# Nanobody edits against a bacterial DUF433 domain-containing protein

Target, a bacterial DUF433 domain-containing protein: MIRHSLITSSPDILGGTPVFRDTRVPVQTLIEYLEGGQTIDDFLEGFPTVTREQVIAFLEEAKTRMLPVAS

Starting nanobody, numbered sequentially and not by an antibody scheme: QVQLVESGGGLVQPGGSLRLSCAASRSLDDAINVGWYRQAPGKERESVASHNPGSSPIYADSVKGRFTISRDNAKNTVYLQMNSLKPEDTAVYYCTTYLFGERRRSWGQGTQVTVSS

The two are predicted to dock like this:
């Protein structure tokens, strides 16, 4: 529920591409910025409907999924 | 990658108006973002107006209420209506788009706007 609400998908938004909630900005666009050497601040200026909180929450979720805490 | 060509810049007196146009070489139907940036001499480039289709446009505080971004999808053109111009608005204005699938932002070459008596 909370994780699902950070990222949404709809056929009406870029053919179902995952976007930040309440935006039409693909999560992959953030990744493209970072891979291109641009900063989070550059991304937020370029896509101001996305908040810093959303970007950080996404990165923290990615970290949790890729770097699980030992059980 | 889309090509963007700005026009409509020039010299205008304080309080005047200009309308900038940005012609795109292909459809803007899949744009994630369209916008206008500006850069004054000796300053960093800054966002002036930004629009994610499906949301309301967002403007820099310094231009809010005076500038309006719009677009005509049939003509693949983005506009910036600039009213009540001030000397502080003097800059090179760049059109920008981020189309889904291009993996990077596209920029025009810029058009000079000069507001002076």
């Amino acid at each position: 529920m909370i994780r699902h609400s950070l990222i949404t998908s709809s056929p009406d938004i870029l053919g179902g591409t995952p976007v930040f909630r309440d935006t039409r900005v693909p999560v992959q666009t953030l990744i493209e910025y970072l891979e291109g050497g641009q900063t989070i601040d550059d991304f937020l200026e370029g896509f101001p409907t996305v908040t810093r909180e959303q970007v950080i929450a996404f990165l923290e979720e990615a970290k949790t999924r890729m770097l699980p805490v030992a059980s | 990658q889309v090509q963007l060509v700005e026009s409509g810049g020039g010299l205008v007196q304080p309080g005047g108006s200009l309308r900038l146009s940005c012609a795109a070489s292909r459809s803007l139907d899949d744009a994630i973002n369209v916008g206008w940036y500006r850069q004054a001499p000796g300053k960093e480039r800054e966002s002036v107006a930004s629009h994610n289709p499906g949301s309301s446009p967002i403007y820099a505080d310094s231009v809010k209420g005076r500038f309006t971004i719009s677009r005509d999808n049939a003509k693949n053109t983005v506009y910036l209506q600039m009213n009540s111009l001030k000397p502080e608005d003097t800059a090179v204005y760049y059109c920008t788009t981020y189309l889904f699938g291009e993996r990077r932002r596209s920029w025009g070459q810029g058009t000079q706007v000069t507001v002076s008596s």

All structures and effects described here were computed, and none was measured experimentally.

## Around target G46 and T49

N33L replaced a CDR1 asparagine that hydrogen-bonded to the backbone of target G46 and packed on target F47. Compared with the starting design, the initial reference, it was predicted to be strongly deleterious. The variant could not be placed reliably on the target, perhaps because leucine's side chain cannot form that hydrogen bond.

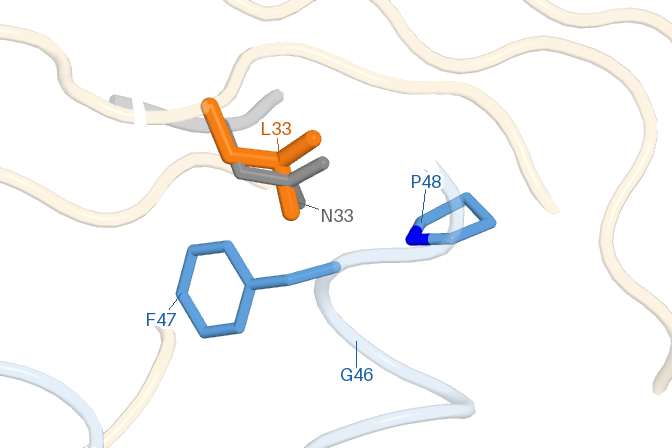
N33L near target G46, F47 and P48, with the old side chain in gray, the new one in orange and target residues in blue. Each close-up shows one of several predicted models, with close polar atoms joined by dashes; a bond that most other predictions lack is treated as absent in the text.

R105K changed a CDR3 arginine that hydrogen-bonded to target Y33 and the G46 backbone. Computed binding went down sharply, and no dependable binding geometry emerged. Lysine keeps the positive charge, so arginine's reach and flat guanidinium group probably mattered beyond charge alone.

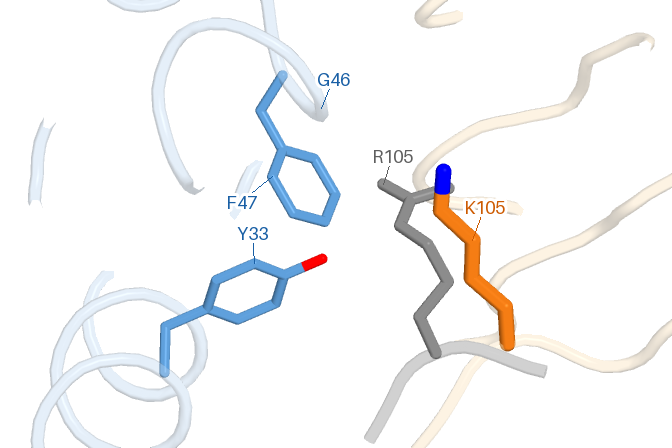
R105K near target Y33, G46 and F47.

In CDR2, S55T added a methyl group to a serine that only grazed target T49. The edit was predicted to be neutral and was not kept. Threonine made the same marginal contact, as might be expected at the rim of an interface.

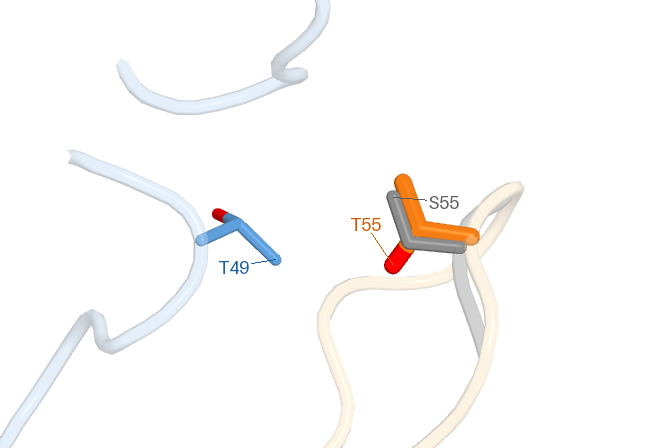
S55T near target T49.

R105F put an aromatic ring in place of the arginine bonded to target Y33 and G46. The predicted effect was strongly negative. The complex was too uncertain to assign contacts, but phenylalanine offers neither the charge nor the hydrogen-bond donors of arginine.

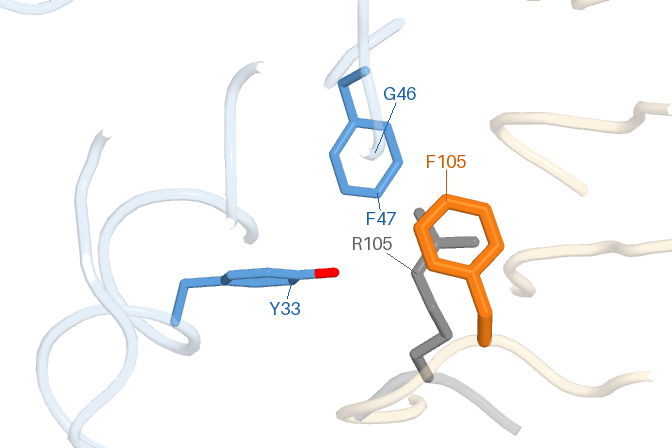
R105F near target Y33, G46 and F47.

V34L enlarged a CDR1 residue with no stable target contact. Computed binding was essentially unchanged, and the reference kept valine. Leucine did not engage the target either, which likely explains the indifference.

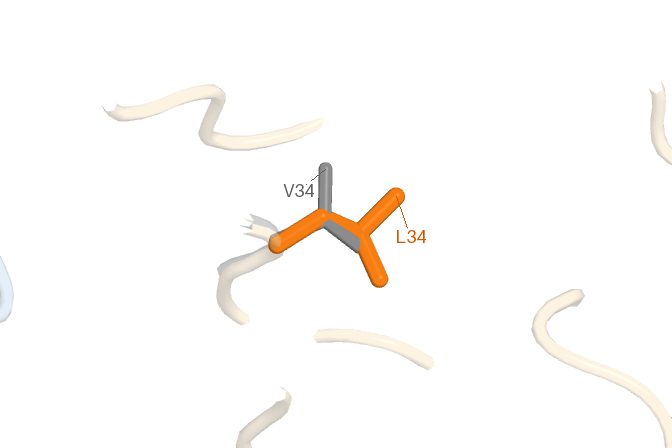
V34L, with no target residue close enough to be drawn.

## CDR2 and CDR1 along the target's loops

N52Y replaced a CDR2 asparagine that packed on and hydrogen-bonded to target T49. This variant came out ahead in the prediction and became the reference. Tyrosine gave up the hydrogen bond but packed on target R24, V25, F47 and T49, suggesting that a longer side chain could use surface beyond asparagine's reach. Target E45 also changed framework partners, losing binder S47 while gaining a salt bridge with binder R45 and a hydrogen bond from binder Y37 to its backbone.

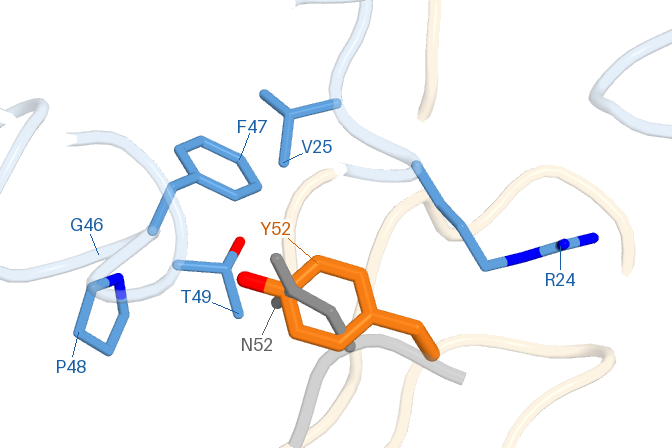
N52Y among target R24, V25, F47 and T49.

I58Y altered a CDR2 isoleucine that, in this reference, just brushed target T49. The edit was predicted to be deleterious. Tyrosine packed on target P48, and binder S55 and R103 picked up target R24 and G36, respectively. These added contacts did not explain the decline.

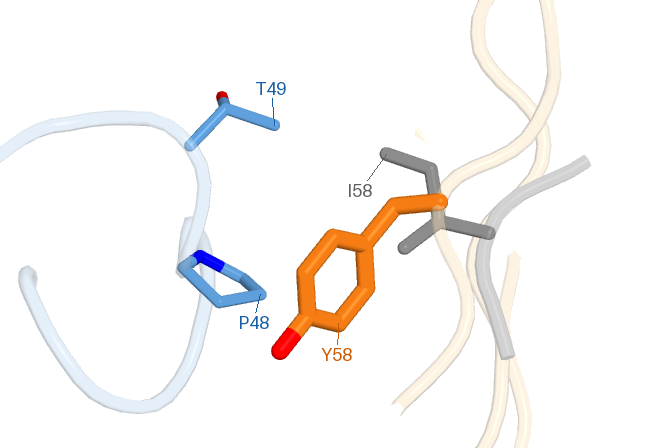
I58Y near target P48 and T49.

D30L exchanged a CDR1 aspartate that had no lasting target contact for a hydrophobic residue. The predicted effect was positive, and the edit was carried forward alongside N52Y. Leucine itself only skimmed target L14, but the backbones of binder A31 and I32 now hydrogen-bonded to target R24. Binder I32 also regained packing on target V25, while the newly acquired bonds to target E45 disappeared. The benefit may have been indirect, arising from how CDR1 sat against the target.

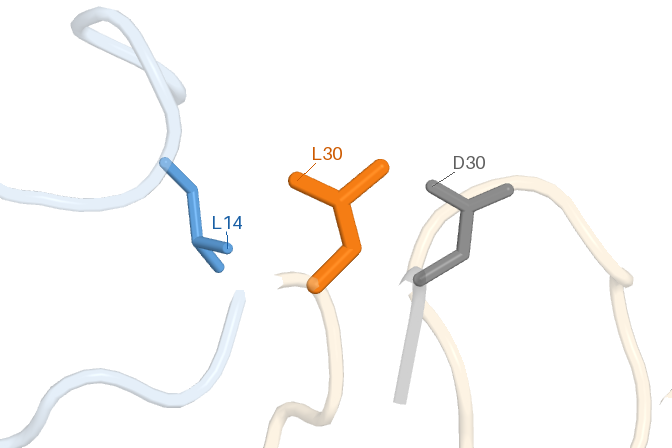
D30L near target L14.

I32L rearranged the branching of a CDR1 residue that packed on target V25, P26, T29 and F47 and bonded to R24 through its backbone. The variant fell far behind in the prediction. Leucine reached target L14 but left V25, and the backbone bonds from binder positions 31 and 32 to R24 were lost. Isoleucine's shape, with its branch close to the backbone, apparently suited this hydrophobic patch better.

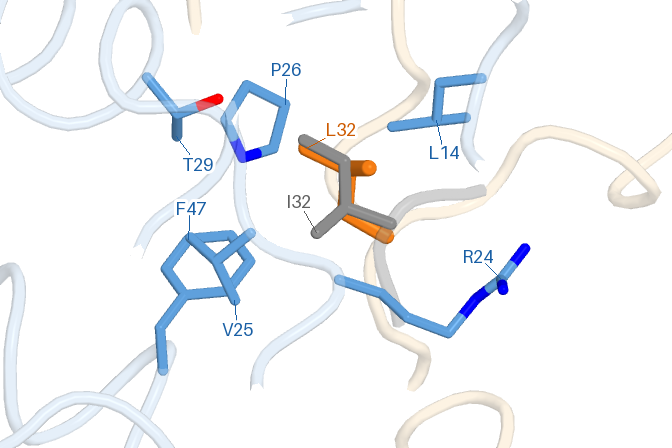
I32L among target L14, R24, V25, P26, T29 and F47.

S50Q lengthened a CDR2 serine that rested on target P48. Computed binding went down. Glutamine still touched P48, but binder A31 and I32 lost their backbone bonds to target R24, which instead bonded to the backbone of binder P53. The long side chain may have nudged the nanobody out of its favored position.

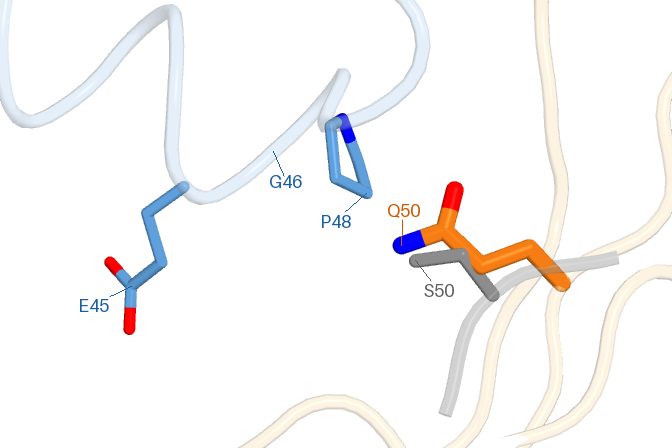
S50Q near target E45, G46 and P48.

## CDR3 at target Y33 and the loops at target R24

R105H replaced the arginine that hydrogen-bonded to target Y33 and the G46 backbone and now also packed on G46. It was predicted to be markedly deleterious. Histidine retained both hydrogen bonds and added packing on target Y33 and F47, yet binder A31 and I32 lost their bonds to target R24. Satisfying the local partners was therefore not enough. The shorter, mostly neutral side chain may have required a less favorable placement of the whole binder.

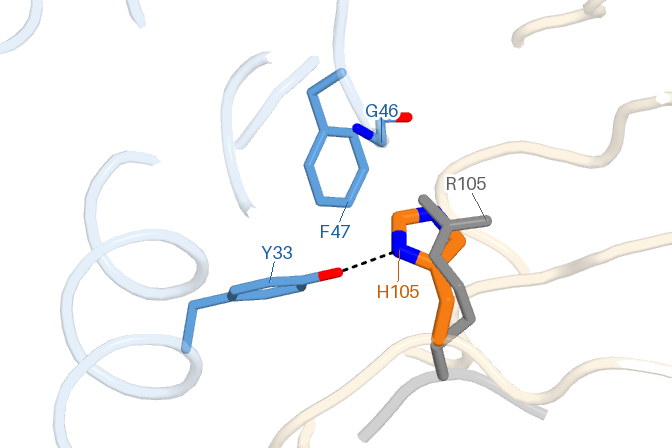
R105H near target Y33, G46 and F47.

R105N offered a small amide to the same partners of the arginine, target Y33 and G46. Computed binding again dropped steeply, with no trustworthy model of the complex. Asparagine can donate hydrogen bonds, but it presumably lacked the length or charge needed here.

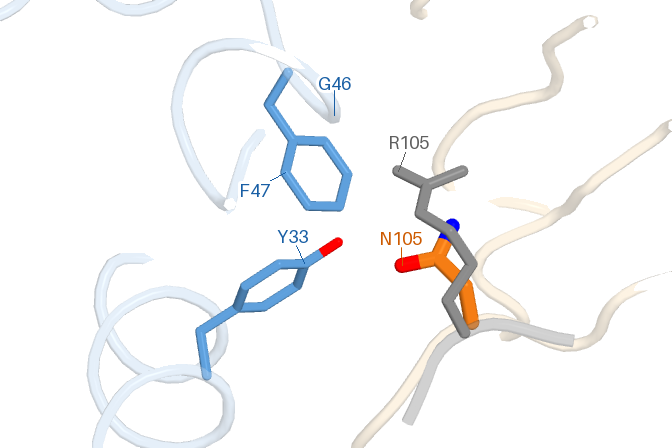
R105N laid onto the earlier design's pose, near target Y33, G46 and F47.

A31E introduced a larger, acidic side chain at a CDR1 alanine whose backbone bonded to target R24. The predicted effect was large and negative, and the binder's position became uncertain. Although the nearby arginine might seem to invite an acid, the backbone contact may have left little room for one.

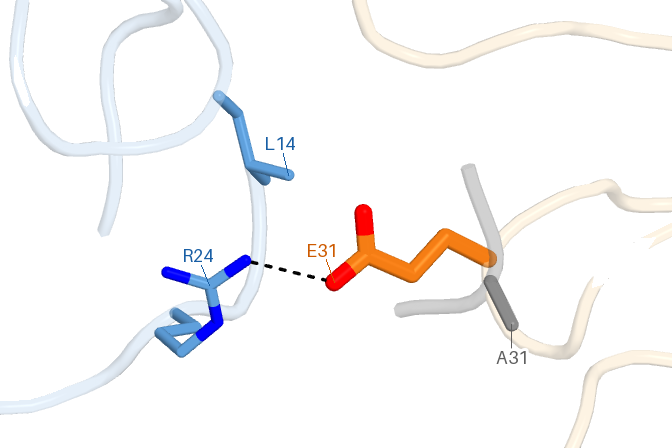
A31E near target L14 and R24.

Y52E made an acid of the CDR2 tyrosine, which at this stage packed on target R24, F47, P48 and T49. The edit was predicted to be beneficial and entered the reference, joining D30L. Glutamate packed on target T23, R24 and T49 and hydrogen-bonded to both T49 and the R24 backbone. In CDR1, the backbone of binder D29 gained a bond to target R24 as that of I32 lost one. Glutamate seemed to combine reach toward R24, as with tyrosine, and a bond to T49, as with the original asparagine. Its charge may also have helped, though no salt bridge was seen.

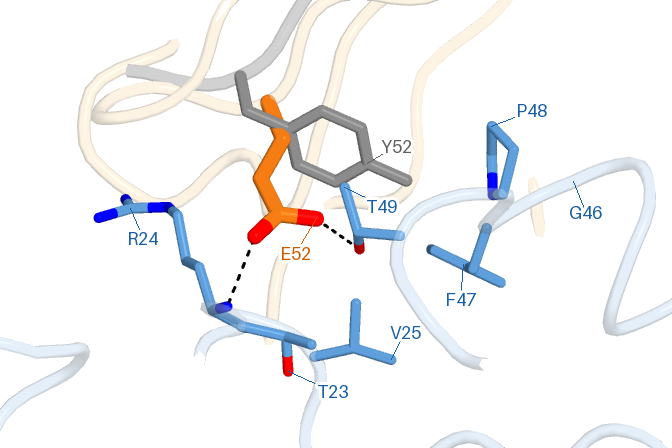
Y52E near target T23, R24, F47, P48 and T49.

## The hydrophobic patch at target P26 and the G46–P48 segment

F100L reduced a CDR3 phenylalanine that packed on target L14, T17 and P26. The variant finished level with the reference in the prediction and was not adopted. Leucine touched the same residues only lightly, so close packing by the ring appeared to be dispensable.

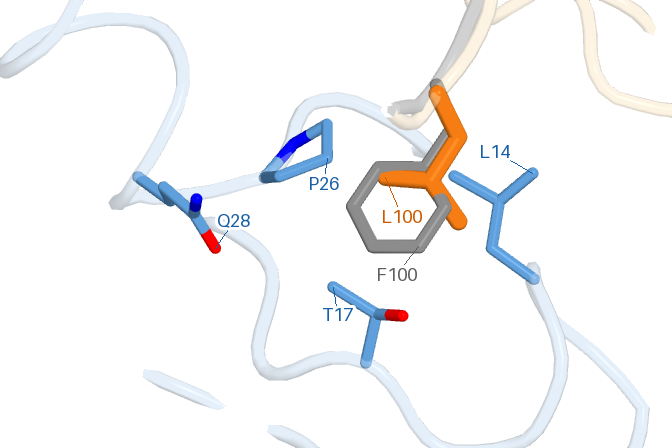
F100L near target L14, T17, P26 and Q28.

I32M substituted a flexible, unbranched chain for the isoleucine seated on target V25, P26, T29 and F47. Computed binding went down substantially. Methionine kept P26 and F47 but traded V25 and T29 for L14, and the backbones of binder D29 and A31 let go of target R24. The resemblance to I32L supported the inference that this site selected for shape as well as hydrophobicity.

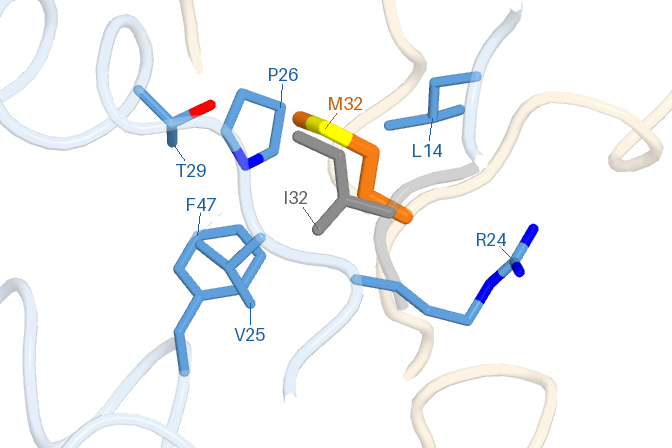
I32M among target L14, R24, V25, P26, T29 and F47.

S50N placed an amide, shorter than glutamine's, at the serine lying against target P48. The predicted effect was neutral, and serine stayed. Asparagine kept the P48 contact and hydrogen-bonded to the target G46 backbone, while binder R103 lost its salt bridge with target E35. These changes may have offset each other, and the modest enlargement was evidently easier to accommodate than glutamine.

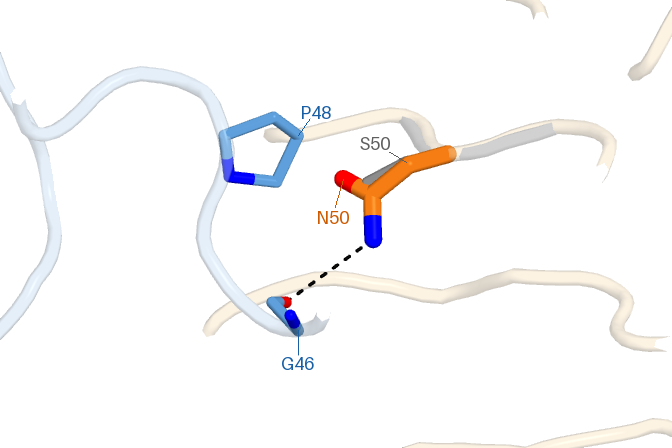
S50N near target G46 and P48.

R105F was tested again, now with L30 and E52 in the binder, removing the arginine's contacts with target Y33 and G46. It came out far behind in the prediction and once more yielded no credible complex. The edits elsewhere had apparently not relieved the dependence on arginine.

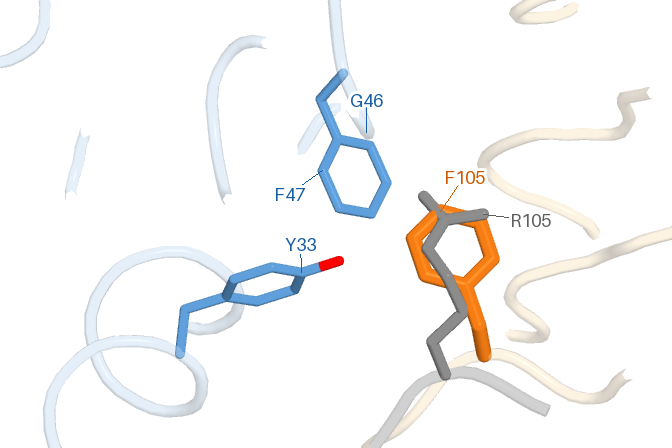
R105F near target Y33, G46 and F47.

N33H substituted a polar ring for the CDR1 asparagine that bonded to the target G46 backbone and packed on F47. The edit was predicted to be deleterious, though less severely than N33L had been against its own reference. Histidine preserved both contacts, but binder D29 and A31 lost their bonds to target R24, and binder I32 moved from target V25 toward L14. Hydrogen bonding may have limited the damage, while the bulkier ring probably displaced CDR1.

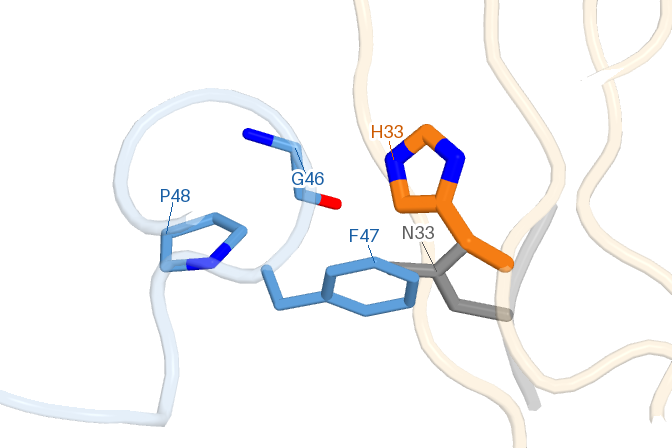
N33H near target G46, F47 and P48.

## The resulting interface

The best design overall carried D30L and N52E, the latter reached by way of tyrosine. It came out far ahead of the starting design in the prediction, with a confidently modelled interface.

Final sequence: QVQLVESGGGLVQPGGSLRLSCAASRSLDLAINVGWYRQAPGKERESVASHEPGSSPIYADSVKGRFTISRDNAKNTVYLQMNSLKPEDTAVYYCTTYLFGERRRSWGQGTQVTVSS

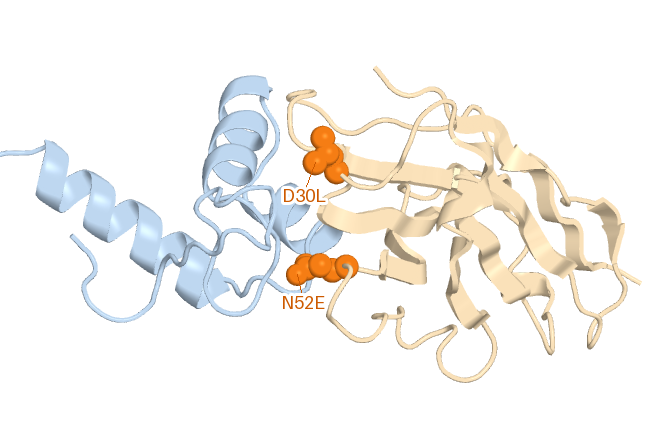
The final complex, with the target in pale blue, the binder in pale orange and the side chains that differ from the start as orange spheres.

The predictions favored a binder with precisely shaped side chains around target G46 and F47. These were arginine at 105, bridging target Y33 and the G46 backbone; a compact hydrogen-bonding asparagine at 33; and isoleucine at 32, covering target V25, P26, T29 and F47. Every replacement tried at these positions lowered computed binding, even when the chemistry was similar or the local hydrogen bonds survived.

Target R24 offered the room for predicted gains. Glutamate was preferred at binder position 52, linking R24 to T49, and leucine at 30 with alanine at 31 accompanied CDR1 backbone bonds to R24. Binder Y98 on target T29, E32, Y33 and F47, binder R103 on target E32 and E35, and binder Y37 and S47 on target E45 completed the main contacts, but were not varied.

Conservative changes at binder positions 34, 55 and 100, and asparagine at 50, were tolerated without predicted benefit. The predictions argued against glutamate at 31, glutamine at 50 and tyrosine at 58, and more generally against adding local contacts at the cost of CDR1's fit along target R24 and V25.